The target is a bacterial DNA polymerase beta domain protein region.

Target sequence: MLTQEQILSLLRRNKAYLCHEYGVKTIGIFGSYAKGCATEESDVDVLVEFERPIGFRFVEFAEYLEKLLGRHVDVLTPAGVQGIRMAAVAMDIAGSVVCV

Starting nanobody, numbered sequentially along the chain: QVQLVESGGGSVQAGGSLRLSCAASGNTSRISRAGWFRQAPGKEREGVAALFKASGQGYYADSVKGRFTVSLDNAKNTVYLQMNSLKPEDTALYYCAAKLRTPDLTPQEGVMFNYWGQGTQVTVSA

Co-folded model of the target and the binder:
Amino acid sequence: MLTQEQILSLLRRNKAYLCHEYGVKTIGIFGSYAKGCATEESDVDVLVEFERPIGFRFVEFAEYLEKLLGRHVDVLTPAGVQGIRMAAVAMDIAGSVVCV
Amino acid sequence: QVQLVESGGGSVQAGGSLRLSCAASGNTSRISRAGWFRQAPGKEREGVAALFKASGQGYYADSVKGRFTVSLDNAKNTVYLQMNSLKPEDTALYYCAAKLRTPDLTPQEGVMFNYWGQGTQVTVSA
């Protein structure tokens, strides 16, 4: 089972590539892996901020992270979080982020 | 274990609009992403728009941004592509695609989408 420490290590080691190739400004995890309650069926939830919008390449970015982590990845941006209608869910995400 | 069926294609004059539909059936609760791709004769298939189900956010190719909108009707398990201000260069076969969360595909599968429809033709005349 993938651990939080392993996820953060993989992201840290690849951060320079993500910054160069996709324009990543900040990247962190949230959700069950960030809270320490993940299961074998849990997705890795990633919050990412880009220096500028990357358009359809966002799908390529998500696929890259899935290959890197060996898990399905749900990727949000700050704009995506603000689109969440339930404020409690949005605040929970903001409060649980573990940045790399 | 998902079937995707596109509809709504056809012929339209430049400046017109079309709405494509992609009805999903089967194990639809596991769909995490849906998208639209297109392929014109003699060209490589290209991504057009994608919807990430968790956020409800759409992401678009630069060539269609501002003109196309991807959306989802959860009750009908149907993904839409609203295409406005159509141009002759939008002429292509349009495919619906979906990504499912499955253990068999995630660790080893380096694809953006793992289920595909048969395609629907869109033709835009000058």

All structures and binding changes here are computed predictions, not measurements.

What A54Y does to predicted binding is leave it about as is. In CDR2, alanine only grazes target D74, while tyrosine reaches target F30, D74 and L76. The extra contact brings no clear benefit, so the starting design stays.

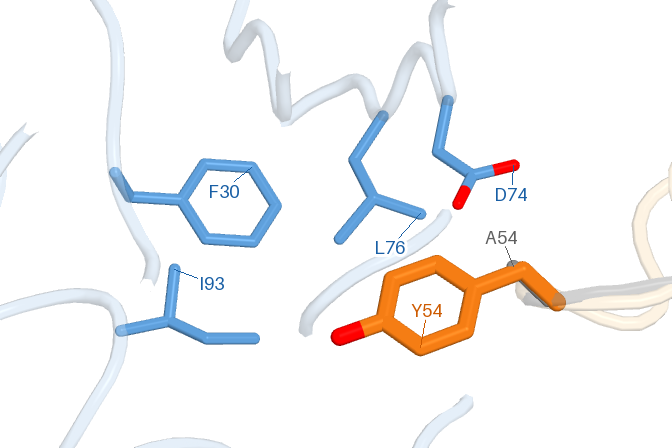
A54Y near target F30, D74 and L76, with the old side chain gray, the new one orange and target residues blue. Each close-up shows one of several predicted models, with close polar atoms joined by dashes; some don't hold up in repeat predictions, and the text doesn't count them.

With F52W+Q57I+R101H, predicted binding weakens sharply. In CDR2, W52 keeps the phenylalanine's contacts with target F58, V59 and A62 and adds a hydrogen bond to the target V75 backbone, while residue 57 shifts from target G80 to A79. In CDR3, H101 trades a salt bridge with target D43 for a hydrogen bond and leaves target H72. Lost charge pairing or the bulkier ring could be responsible.

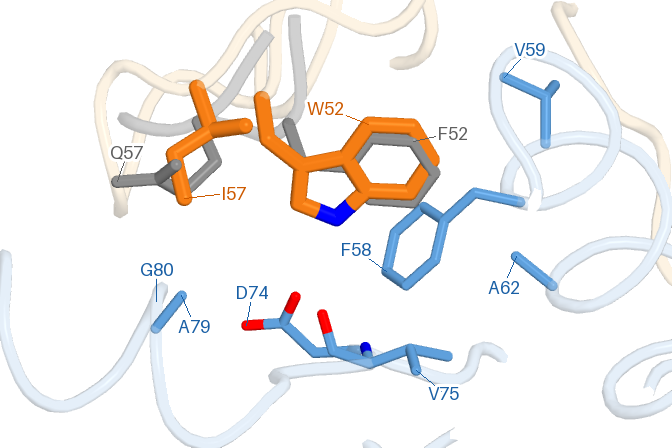
F52W and Q57I near target F58, V59, V75 and A79.

The Y59I+T106N+P107A step is a predicted regression from the best design so far. In CDR2, I59 still meets target F58 and adds F56; neither CDR3 position holds a lasting contact, before or after. Binder F52 and S55 gain target D74, but F52 loses target V59, Q57 loses target G80, and framework Y60 loses its backbone hydrogen bond to target F56. This suggests an unfavorable shift of CDR2.

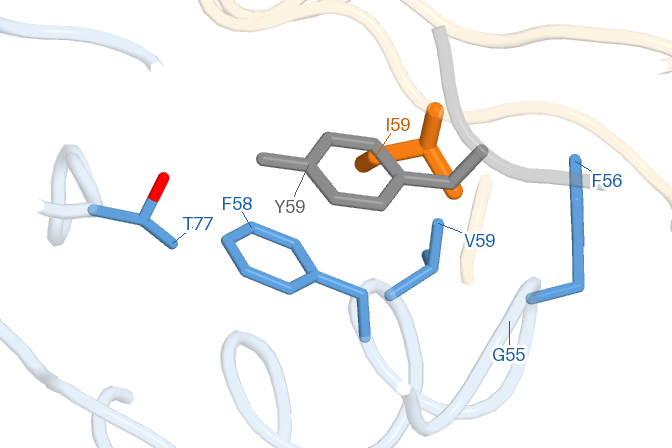
Y59I near target F56 and F58.

When it comes to Y59W, modelled binding gets much worse. Tryptophan keeps target F58 and adds T77, and binder Q57 and T102 gain hydrogen bonds to target T77 and H72, respectively. These gains do not explain the drop, though the larger ring may fit poorly.

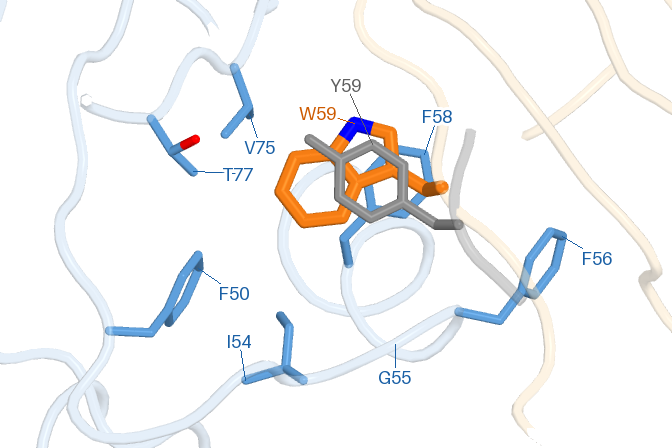
Y59W near target F56, F58 and T77.

Next to the best design so far, F52V+K99H+M112H is predicted to bind far worse. The variant has no reliable placement on the target. It removes the ring against target F58, V59 and A62, the CDR3 lysine paired with target E66, and the methionine against target V59 and E63; any of these losses could matter.

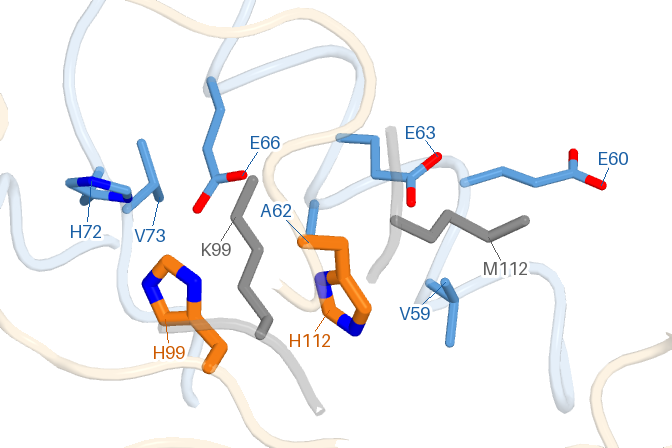
K99H and M112H near target V59, E63 and E66.

What G110S does to predicted binding is strengthen it. This CDR3 glycine only brushes target E63 and K67, whereas serine rests against K67. A small side chain may fill space beside the target helix while making the loop less flexible. The edit is carried forward.

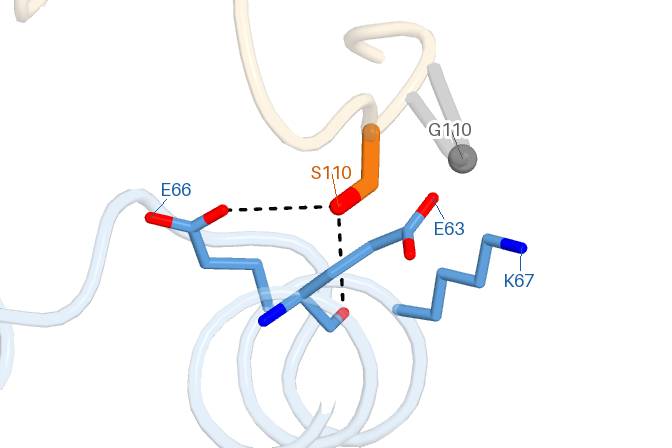
G110S near target E63 and K67.

With Q57E, computed binding holds roughly steady. Glutamate stays against target G80 and adds hydrogen bonds to its backbone and to target T77, while binder L105 gains target G70. The cost of stripping water from a charged group may offset the new bonds. The edit is not kept at this step.

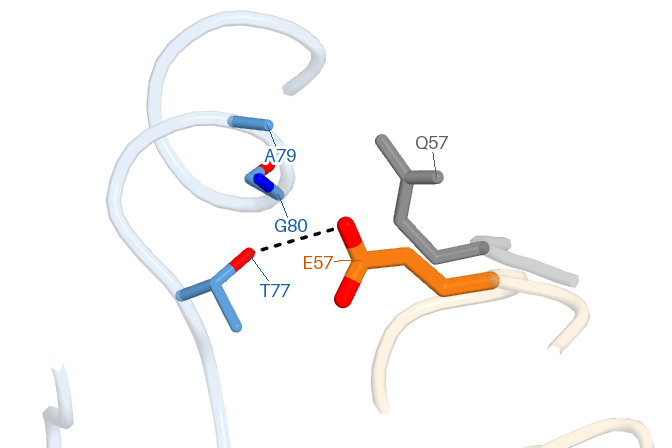
Q57E near target T77 and G80.

S32Y+A50M+D104Q marks a large predicted regression. No dependable complex emerges. Previously, S32 in CDR1 skimmed target H72 and D74, A50 in CDR2 sat against target F56, and D104 in CDR3 formed a salt bridge with target R71. Crowding at the two small positions is plausible, but cannot be separated from the lost charge.

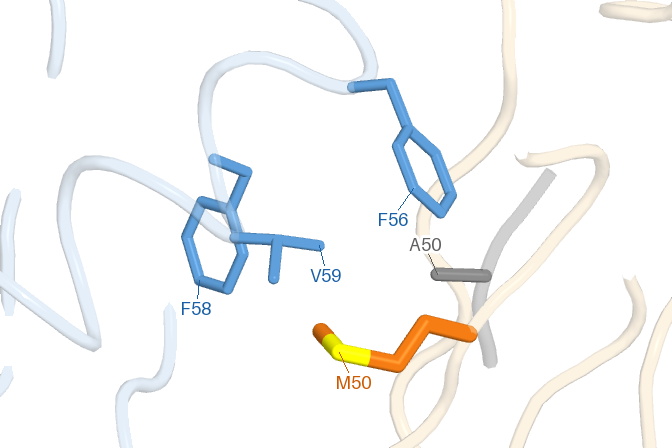
A50M near target F56, F58 and V59.

As for R33F, predicted binding gets much worse. The CDR1 arginine forms a salt bridge with target E66, and with phenylalanine the binder's placement becomes uncertain. This single edit suggests that the acidic side of the target helix needs a flexible, positive partner here.

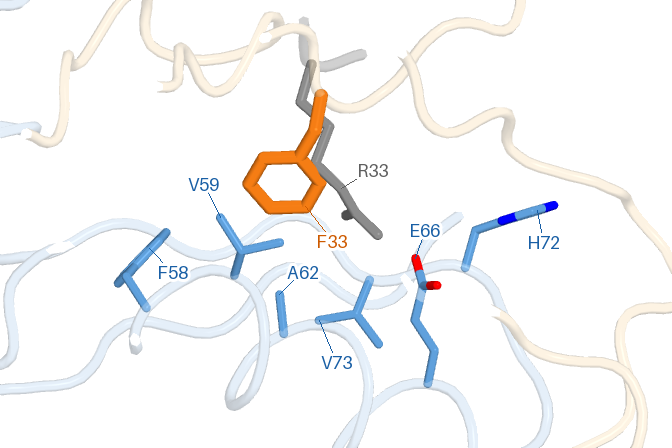
R33F near target V59, A62 and E66.

Compared with the best design so far, Q57E+P103H+L105V is expected to bind better. In CDR3, H103 keeps proline's contact with target E41, adds R71 and hydrogen-bonds to the target E40 backbone. Where leucine had no stable contact, V105 lies against target E66, G70 and R71 and pairs backbones with G70. Binder E57 stays on target G80, and A54 settles against target D74. Since Q57E alone was neutral, the CDR3 pair probably drives the gain. All three edits are kept.

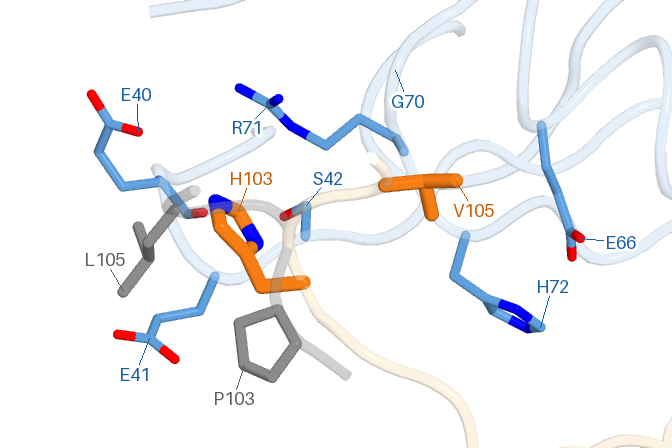
P103H and L105V near target E40, E41, G70 and R71, with the old binder laid onto the new pose.

H103K leaves predicted binding about where it is. Lysine forms a salt bridge with target E41 and touches E40, but gives up histidine's hydrogen bond and its contact with target R71. The exchange on this acidic loop appears even, and H103 stays.

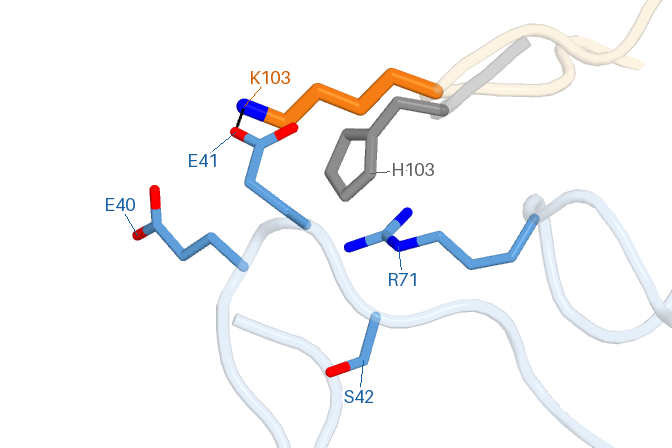
H103K near target E40, E41 and R71.

With A50P+E57D+Y59S, modelled binding weakens greatly. The old residues touched target F56, G80 and F58, respectively, and the variant finds no trustworthy binding position. Proline may distort the binder's strand, and serine removes an aromatic surface, but neither effect is isolated.

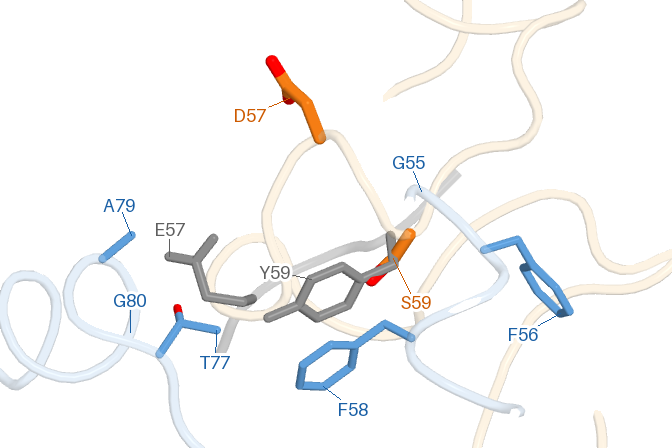
E57D and Y59S near target F58 and G80, with the variant laid onto the earlier design's pose.

T102L is a predicted regression from the best design so far. Both threonine and leucine barely reach target H72, but neighboring binder H103 loses its hydrogen bond to the target E40 backbone. The cost may therefore be indirect, through the seating of CDR3.

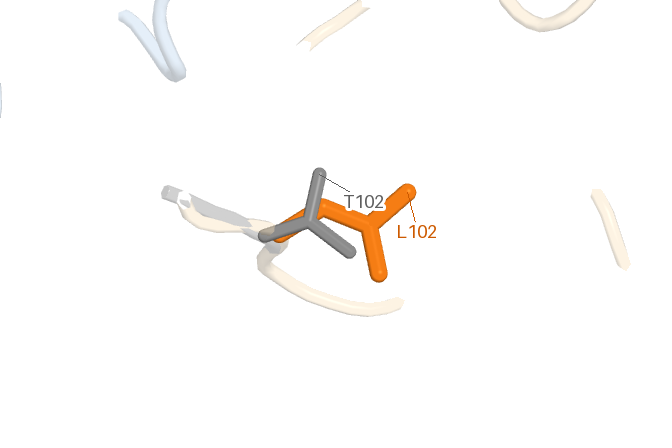
T102L, with no target residue close enough to be drawn.

When it comes to R33G+F52Y+R101T, computed binding gets far worse. The complex cannot be modelled with confidence. The edits remove the arginines that met target E66 and H72, and add a hydroxyl to the ring facing hydrophobic target F58, V59 and A62. Given R33F, losing R33 is a likely contributor.

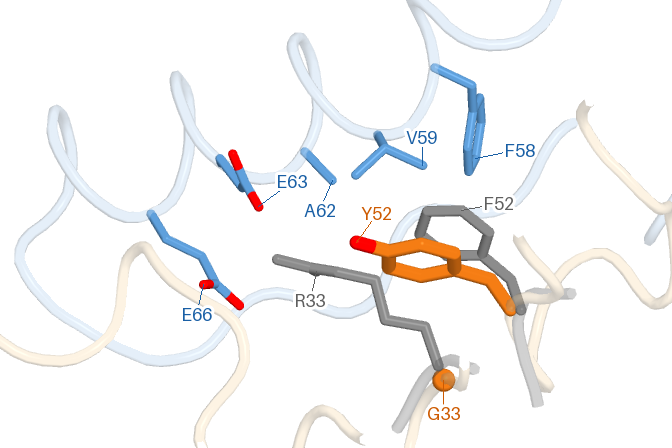
R33G and F52Y near target F58, V59, A62 and E66.

Next to the best design so far, A54Y+D104I+E109S is predicted to bind better. Binder Y54 extends from target D74 to F30 and L76. Binder I104 replaces the salt bridge to target R71 with packing, plausibly along the arginine's nonpolar stem, and CDR3 position 109 makes no lasting contact either way. A54Y alone was neutral in the starting design, so the gain may come from the other edits or the changed context. All three are carried forward.

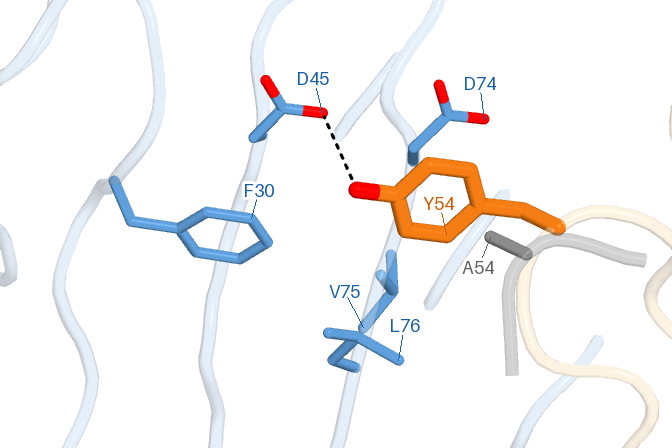
A54Y near target F30, D74 and L76.

What Y59N does to predicted binding is weaken it. Asparagine still touches target F58, but a small polar amide probably covers that ring less well than tyrosine does.

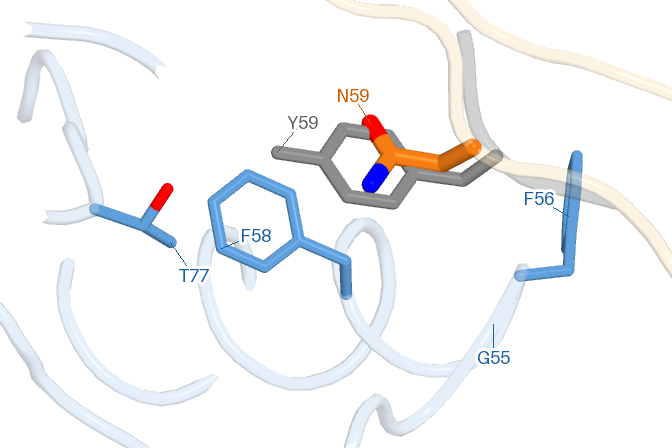
Y59N near target F56 and F58.

With Y54H, modelled binding holds about steady. Histidine keeps target D74 and L76 but no longer reaches F30, suggesting that this contact adds little. Binder Y54 stays.

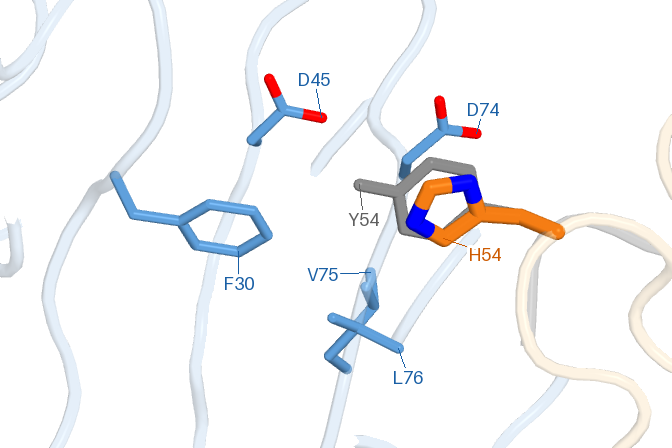
Y54H near target F30, D74 and L76.

The T102R step brings no clear predicted change. A glancing contact with target H72 becomes a backbone-to-backbone hydrogen bond. Binder R33 switches its salt bridge from target E66 to E63 and gains target V59, while binder K99 also pairs with E63 and binder M112 loses it. These changes seem to cancel, and T102 stays.

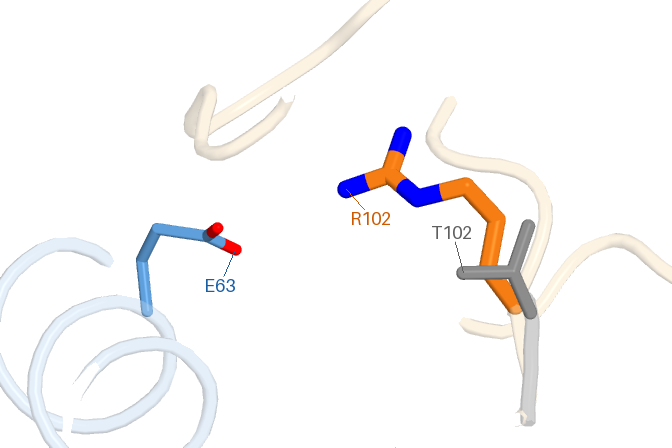
T102R with target E63.

As for R33S+Y54E+I104P, predicted binding gets much worse. No convincing bound arrangement remains. Serine cannot keep the salt bridge to target E66, glutamate replaces the ring on target F30, D74 and L76 with a charge that D74 may repel, and proline may bend the loop beside target R71. Their separate costs are unknown.

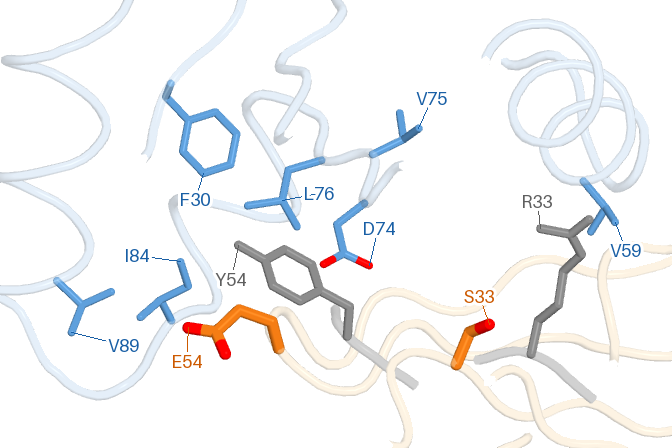
R33S and Y54E near target F30, V59, D74 and L76.

The best design overall carries A54Y+Q57E+P103H+D104I+L105V+E109S+G110S. It is predicted to bind far better than the start, with a confidently modelled interface.

Final sequence: QVQLVESGGGSVQAGGSLRLSCAASGNTSRISRAGWFRQAPGKEREGVAALFKYSGEGYYADSVKGRFTVSLDNAKNTVYLQMNSLKPEDTALYYCAAKLRTHIVTPQSSVMFNYWGQGTQVTVSA

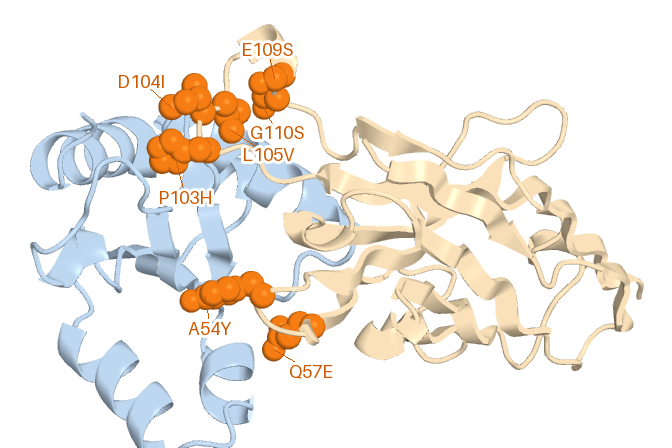
The final complex, with the target pale blue, the binder pale orange and side chains that differ from the start as orange spheres.

The predictions favor a binder that closely covers the target's hydrophobic patch of F56, F58, V59 and A62. Binder F37, A50, F52, Y59, M112 and F113 do this, with the Y60 backbone bonded alongside. Tyrosine at 59 fares better than either tryptophan or asparagine. Alanine at 50 and phenylalanine at 52 also look worth keeping, though they were changed only in combinations.

Positive side chains are favored at binder 33 and 99, facing target E66, and at 101, facing target D43; every variant lacking R33 fares far worse. CDR3 appears to benefit from histidine or lysine at 103 by target E40 and E41, branched nonpolar residues at 104 and 105 by target G70 and R71, and serine at 110 against target K67, the only gain traced to a single edit.

Binder position 54 tolerates alanine, tyrosine or histidine, and 57 takes glutamine or glutamate. The predictions argue against leucine at 102, removing the positive anchors, or resizing side chains on the hydrophobic patch, even when doing so adds contacts.